The target is a bacterial ABM domain-containing protein.

Target sequence: MVDNCVSIHPYFVIKPGCSDQFREVCKKFISKTSSEQGCLYYGFSFAGHQAFCREGYVDADAALLHLDNVGVVIQEALQYAEIERLEIHGNADQLDILKEKVAALNPVLFTLEQGFRH

Starting nanobody, numbered sequentially along the chain: QVQLVETGGGLVQPGGSLRLSCTASGFTDYFVMMNWVRQAPGKGLEWLSGIDLSNDNTYYADSVKGRFTISRDNAKNTLYLQMNSLQPDDTAVYFCARSPWFTPPGEYDYWGQGTQVTVSS

All structures and binding effects here are model predictions, and experiments might show something different.

In complex with the target, the binder variant Tyr30Asp/Asn57Trp/Trp101His is predicted to lose affinity relative to the starting design, our baseline. Trp101 in CDR3 originally lies against the target's helical residues Leu67, Asp68, Gly71 and Ile74. Tyr30 in CDR1 rests on target Lys101, and Asn57 in CDR2 grazes target Val72. The variant cannot be placed reliably, so we reason from the old contacts: polar histidine may cover that largely nonpolar patch poorly, though any of the changes could contribute.

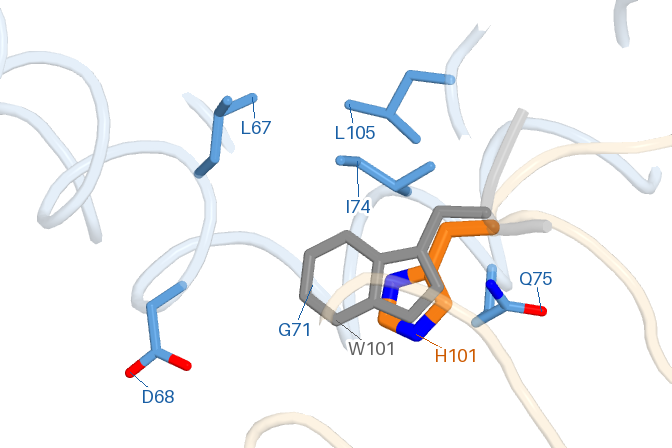
Trp101His is overlaid on the earlier pose, with the old side chain gray, the new one orange and target residues, including Leu67, Asp68, Gly71 and Ile74, blue. Dashes in these pictures mark polar contacts in a single prediction; the discussion ignores those that don't recur across predictions.

Predicted binding strength for Tyr30Val/Pro105Gln is lower than for the baseline. Valine has less reach than tyrosine toward target Lys101, and glutamine replaces a CDR3 proline that sits against target Leu78. No dependable complex emerges, so lost packing at either site is only a plausible cause.

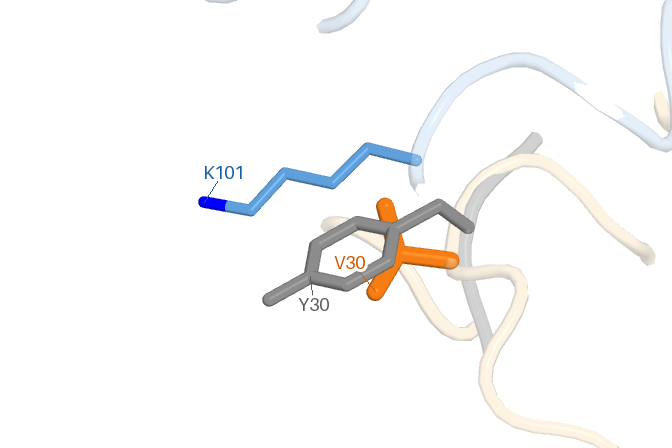
Tyr30Val is shown beside target Lys101.

Arg98Met/Trp101Leu, set against the baseline, comes out worse in the prediction. Arg98 in CDR3 only brushes target Ala104, whereas Trp101 covers a broad helical patch. Leucine keeps the hydrophobic character with less surface, but the new arrangement is uncertain, and losing the arginine could matter too.

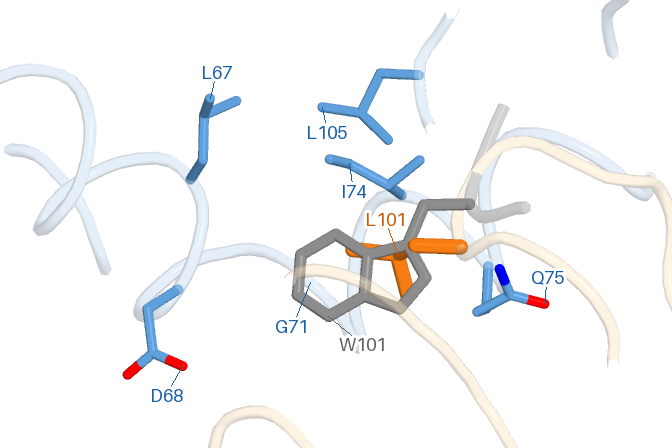
Trp101Leu is shown with target Leu67, Asp68, Gly71 and Ile74.

The combination Ser54Lys/Trp101Ile/Pro104Asn is modelled as affinity-reducing. In the baseline, Ser54 in CDR2 is at the edge of contact with target Asp68, and Pro104 in CDR3 has no consistent partner. Lysine could in principle pair with that aspartate, but there is no trustworthy structure to show it. Removing the tryptophan ring or loosening the loop may outweigh any attraction.

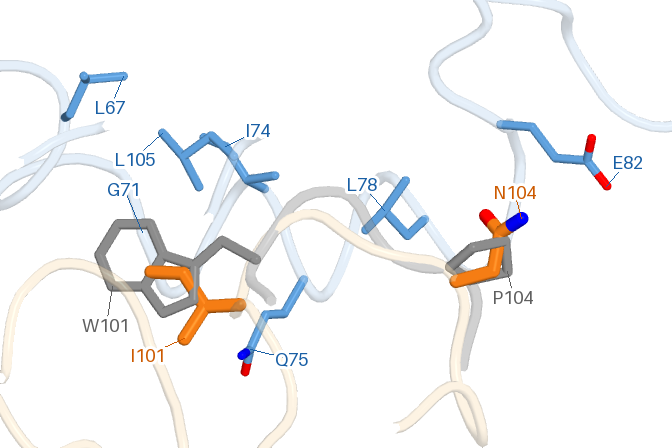
Trp101Ile and Pro104Asn appear with target Leu67, Gly71, Ile74 and Leu78.

Computed binding strength for Asp52Phe seems about level with the baseline. Asp52 in CDR2 has no stable contact, while phenylalanine lies against target Gly71, Val72 and Gln75. Elsewhere, binder Asp29 meets target Ala104, and binder Ser54 hydrogen-bonds to target Asp68. The added contacts do not explain the flat result, and the change is not kept.

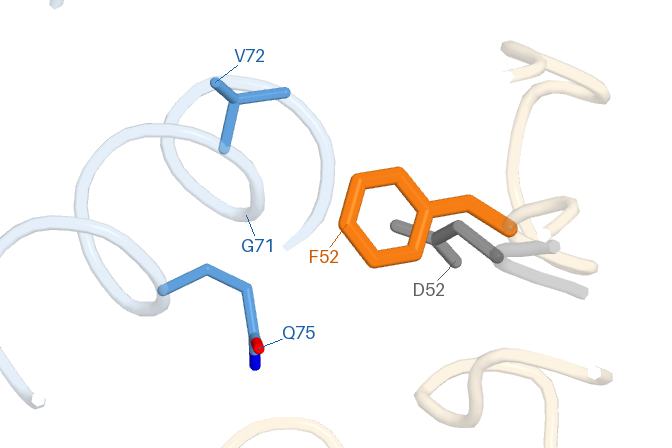
Asp52Phe is shown with target Gly71, Val72 and Gln75.

For Tyr30Glu/Thr103Tyr versus the baseline, the prediction is weaker binding. Glutamate might seem a natural partner for target Lys101, but an aromatic ring can lie along lysine's hydrocarbon stem, and that packing may be lost. Tyrosine also adds bulk in CDR3, where Thr103 only skims target Leu78. The variant's placement is unresolved.

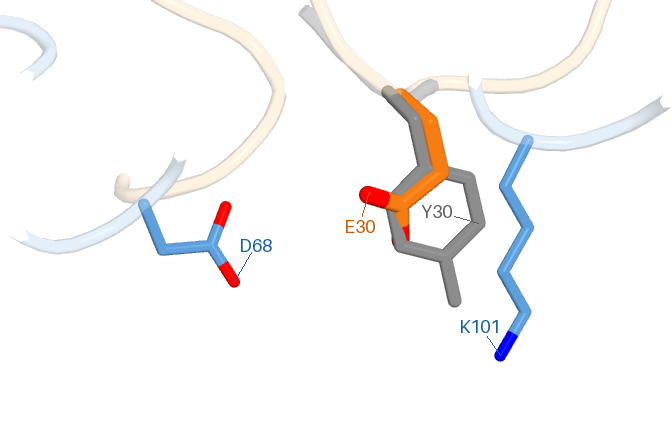
Tyr30Glu is shown with target Asp68 and Lys101.

In the modelled complex, Val32Trp/Pro104Tyr/Pro105Ile reduces affinity. Val32 in CDR1 has only a marginal contact with target Ala104, and of the binder's neighbouring prolines only Pro105 has a steady partner, target Leu78. With no reliable new structure, we can only suggest that the large rings fit poorly or that CDR3 loses useful rigidity.

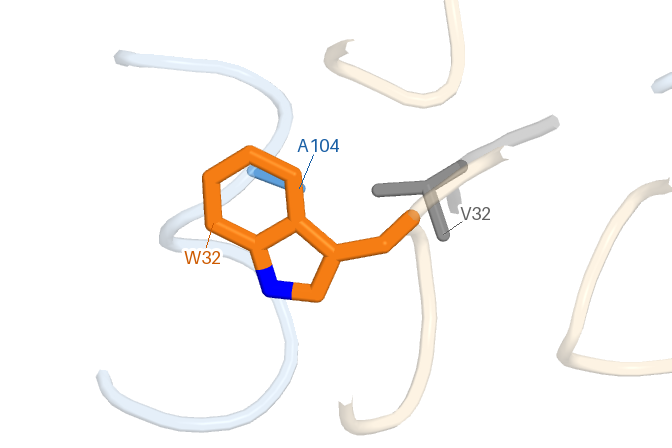
Val32Trp is shown beside target Ala104.

Binding for Ser54Arg/Trp101Ser is expected to be weaker than for the baseline. Again a positive residue is introduced near target Asp68 while the tryptophan is removed, and again the binding geometry is uncertain. Small, polar serine probably cannot replace the ring's packing against target Leu67 and Ile74, although arginine's own effect is not isolated.

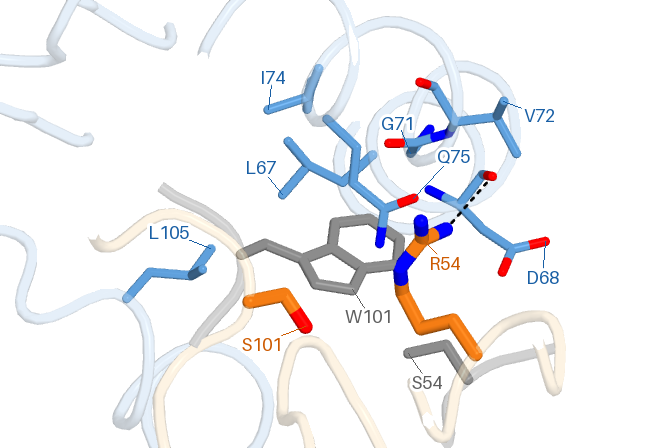
Trp101Ser and Ser54Arg appear with target Leu67, Asp68, Gly71, Val72 and Ile74.

Comparing Tyr30Phe/Pro100Leu/Pro105Arg with the baseline gives a worse predicted result. Phenylalanine preserves the ring that meets target Lys101, but CDR3 gives up the prolines resting on target Ala104 and Leu78. Proline restricts the backbone, so the loop may change shape, though no clear binding mode is available to check this.

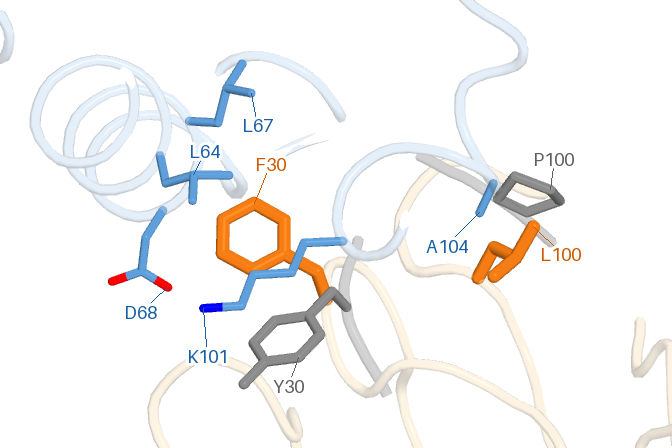
Tyr30Phe and Pro100Leu appear with target residues including Lys101 and Ala104.

Thr103Ile is predicted to be roughly affinity-neutral. Threonine and isoleucine alike make only glancing contact with target Leu78. Extra hydrophobicity presumably earns little when the side chain buries so little surface, and the starting design remains the baseline.

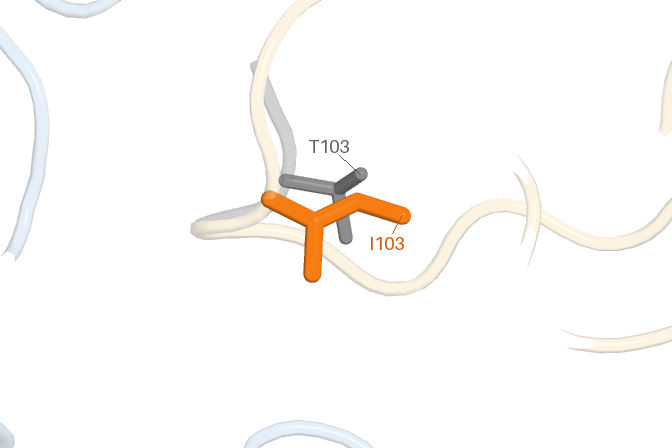
Thr103Ile is shown with no target residue near enough to be drawn.

Modelled binding strength for Phe31Glu/Arg98His falls below the baseline. Phe31 in CDR1 nestles among target Leu64, Leu67, Lys101, Val102 and Leu105, while Arg98 hardly reaches target Ala104. Burying a carboxylate among mostly nonpolar groups is costly, which makes glutamate the likelier culprit, but the changes come together and yield no convincing pose.

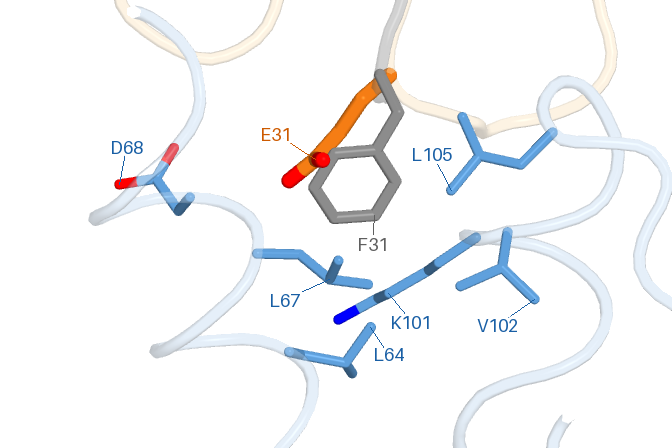
Phe31Glu is overlaid on the earlier pose among target Leu64, Leu67, Lys101, Val102 and Leu105.

Phe31Tyr/Trp101Met/Phe102Met, set against the baseline, comes out better in the prediction. Tyr31 keeps the ring's packing, extends it to target Asp68, and adds hydrogen bonds to that aspartate and to the backbone of target Leu64. Met101 still covers target Leu67, Gly71 and Ile74, and its backbone hydrogen-bonds to target Gln75. Met102, like the phenylalanine before it, reaches the target's helical Ile74 and Leu105 and its strand residues Ile83 and Leu86.

The hydroxyl plausibly anchors CDR1 while the flexible methionines adapt to the nonpolar surface, but we cannot divide the credit. All three changes enter the new baseline.

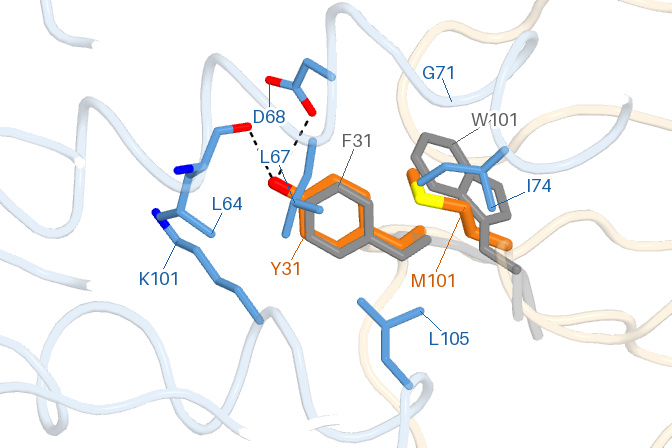
Phe31Tyr and Trp101Met appear with target Leu64, Leu67, Asp68, Gly71 and Ile74.

For the binder in complex, Met102Val/Pro104Asp/Pro105Ile is predicted to reduce affinity sharply. Short, branched valine may fail to reach target Ile83 and Leu86 as methionine does. The loop also loses both prolines near target Leu78 and gains a charge beside that nonpolar residue. No settled structure distinguishes these possibilities.

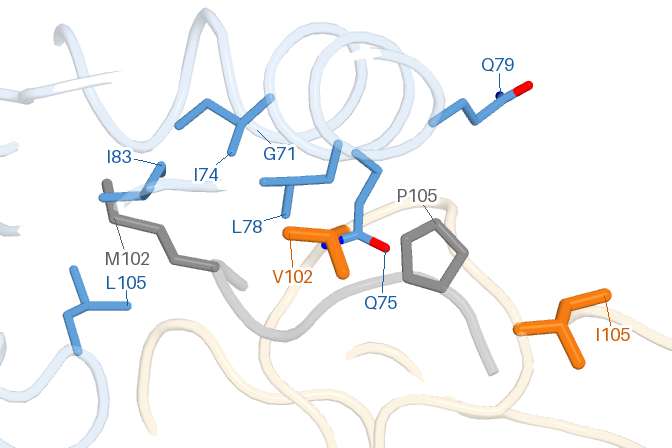
Met102Val and Pro105Ile are overlaid on the earlier pose near target Ile74, Leu78, Ile83 and Leu105.

Computed binding strength for Met102Trp is far lower than for the baseline. Here a single change is responsible. The site formed by target Ile74, Ile83, Leu86 and Leu105 accommodates both phenylalanine and methionine, so tryptophan's larger fused ring probably exceeds the available space. That remains an inference, since the variant has no well-defined pose.

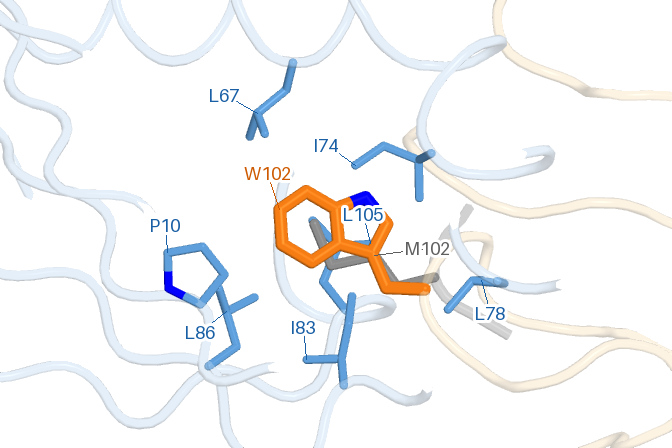
Met102Trp is shown among target Ile74, Leu78, Ile83, Leu86 and Leu105.

For Tyr31Phe/Met101Ala versus the baseline, the prediction is much weaker binding. Phenylalanine lacks the hydroxyl for hydrogen bonding to target Leu64 and Asp68, and alanine offers little surface to target Leu67, Gly71 and Ile74. Both losses could matter, and the resulting complex is too uncertain to inspect.

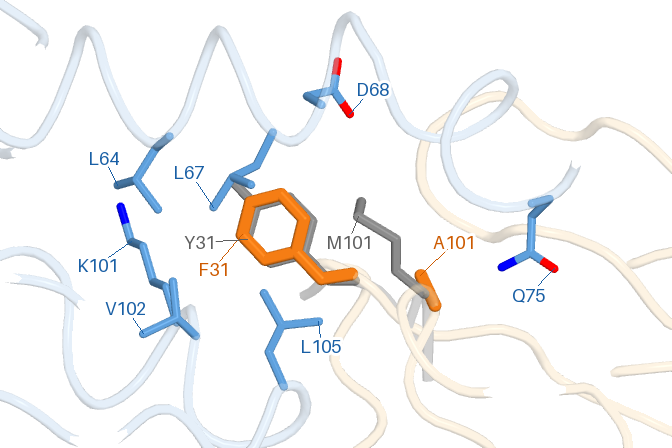
Tyr31Phe and Met101Ala appear with target Leu64, Leu67, Asp68 and Gln75.

Arg98Met/Met101Trp is modelled as strongly affinity-reducing. Tryptophan occupies the patch around target Gly71 in the starting design, yet this variant finds no reliable placement, and the old contacts do not readily explain why. Tryptophan may suit its altered neighbours less well, or Arg98 may support the binder's loop despite scarcely meeting target Ala104.

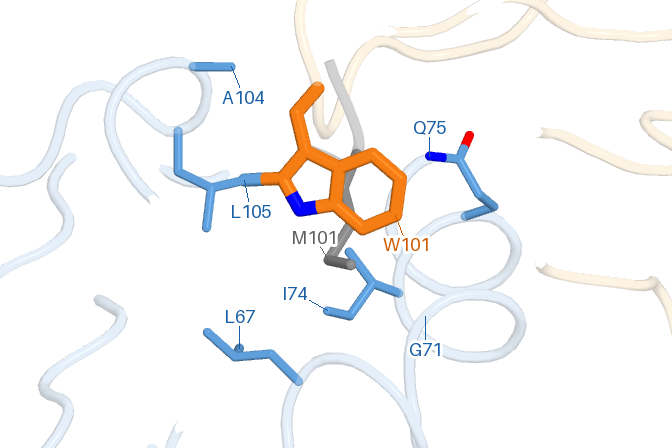
Met101Trp is shown with target Leu67, Gly71, Ile74 and Gln75.

Predicted binding strength for Asp52Phe, now made alongside Tyr31, Met101 and Met102, is higher than for the baseline. Where aspartate has no steady partner, the ring settles on target Gly71, whose lack of a side chain leaves the helix surface open. Binder Ser54 gains a hydrogen bond to target Asp68, and binder Asn55 packs against that residue and bonds to its backbone.

In exchange, Tyr31 loses its hydrogen bond to target Asp68, Pro100 leaves target Ala104, and Met101 leaves target Leu67. Phe52 is carried forward. Since the same change is about neutral in the starting design, its value evidently depends on the surrounding residues.

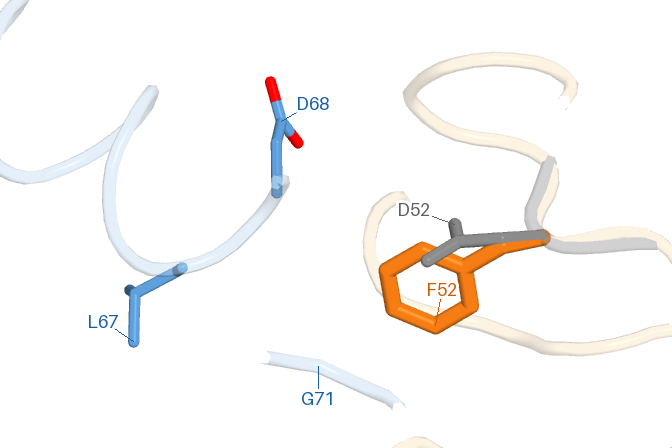
Asp52Phe is shown with target Leu67, Asp68 and Gly71, with the old binder overlaid on the new pose.

Comparing Asn57Glu/Pro105Arg with the baseline gives a better predicted result, and both changes are kept. By now Pro105 lies against target Gln75, Glu76 and Gln79. Arginine preserves that packing, forms a salt bridge with target Glu76 and hydrogen-bonds to the backbone of target Val72, while its own backbone bonds to that of target Gln75. A backbone hydrogen bond to Gln75 is also gained at binder Ser99 and lost at Thr103.

Glu57 only brushes target Lys32 and Asp68, where asparagine has no steady contact. The contacts thus point toward arginine, but its effect is not isolated, and it also occurs in the earlier, weaker Tyr30Phe/Pro100Leu/Pro105Arg design.

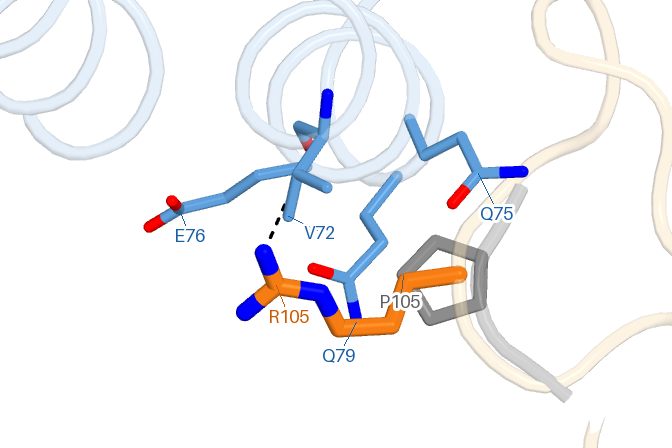
Pro105Arg is shown with target Val72, Gln75, Glu76 and Gln79.

The best design overall carries Phe31Tyr/Asp52Phe/Asn57Glu/Trp101Met/Phe102Met/Pro105Arg. It is predicted to bind far better than the start, with a confidently modelled interface.

Final sequence: QVQLVETGGGLVQPGGSLRLSCTASGFTDYYVMMNWVRQAPGKGLEWLSGIFLSNDETYYADSVKGRFTISRDNAKNTLYLQMNSLQPDDTAVYFCARSPMMTPRGEYDYWGQGTQVTVSS

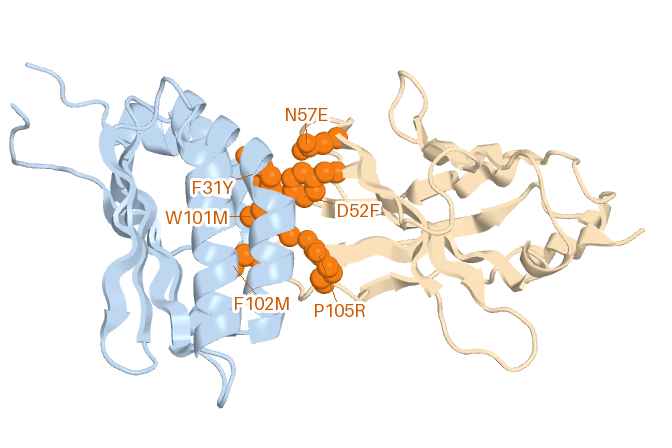
The whole final complex is shown with the target pale blue, the binder pale orange and the side chains that differ from the start as orange spheres.

What does this target want from a binder? The predictions favor well-fitted nonpolar side chains bordered by specific polar contacts. In CDR1, they favor tyrosine at position 31, packing among target Leu64, Leu67 and Leu105 and bonding to the Leu64 backbone, with Tyr30 alongside target Lys101. In CDR3, they favor flexible, hydrophobic methionines at 101 and 102, which together cover target Gly71, Ile74, Ile83 and Leu105.

With that core in place, the predictions favor an aromatic ring at binder position 52 over target Gly71, and small polar residues at 54 and 55 to engage target Asp68. Arginine at binder position 105, introduced together with Glu57, pairs with target Glu76, while the CDR3 backbone bonds to target Gln75.

They argue most directly against tryptophan at binder position 102. With less certainty, because the changes come in groups, they also disfavor a negative charge at 31, small, polar or branched aliphatic residues at 101, valine at 102, and replacing Tyr30, Arg98, Pro100 or Pro104.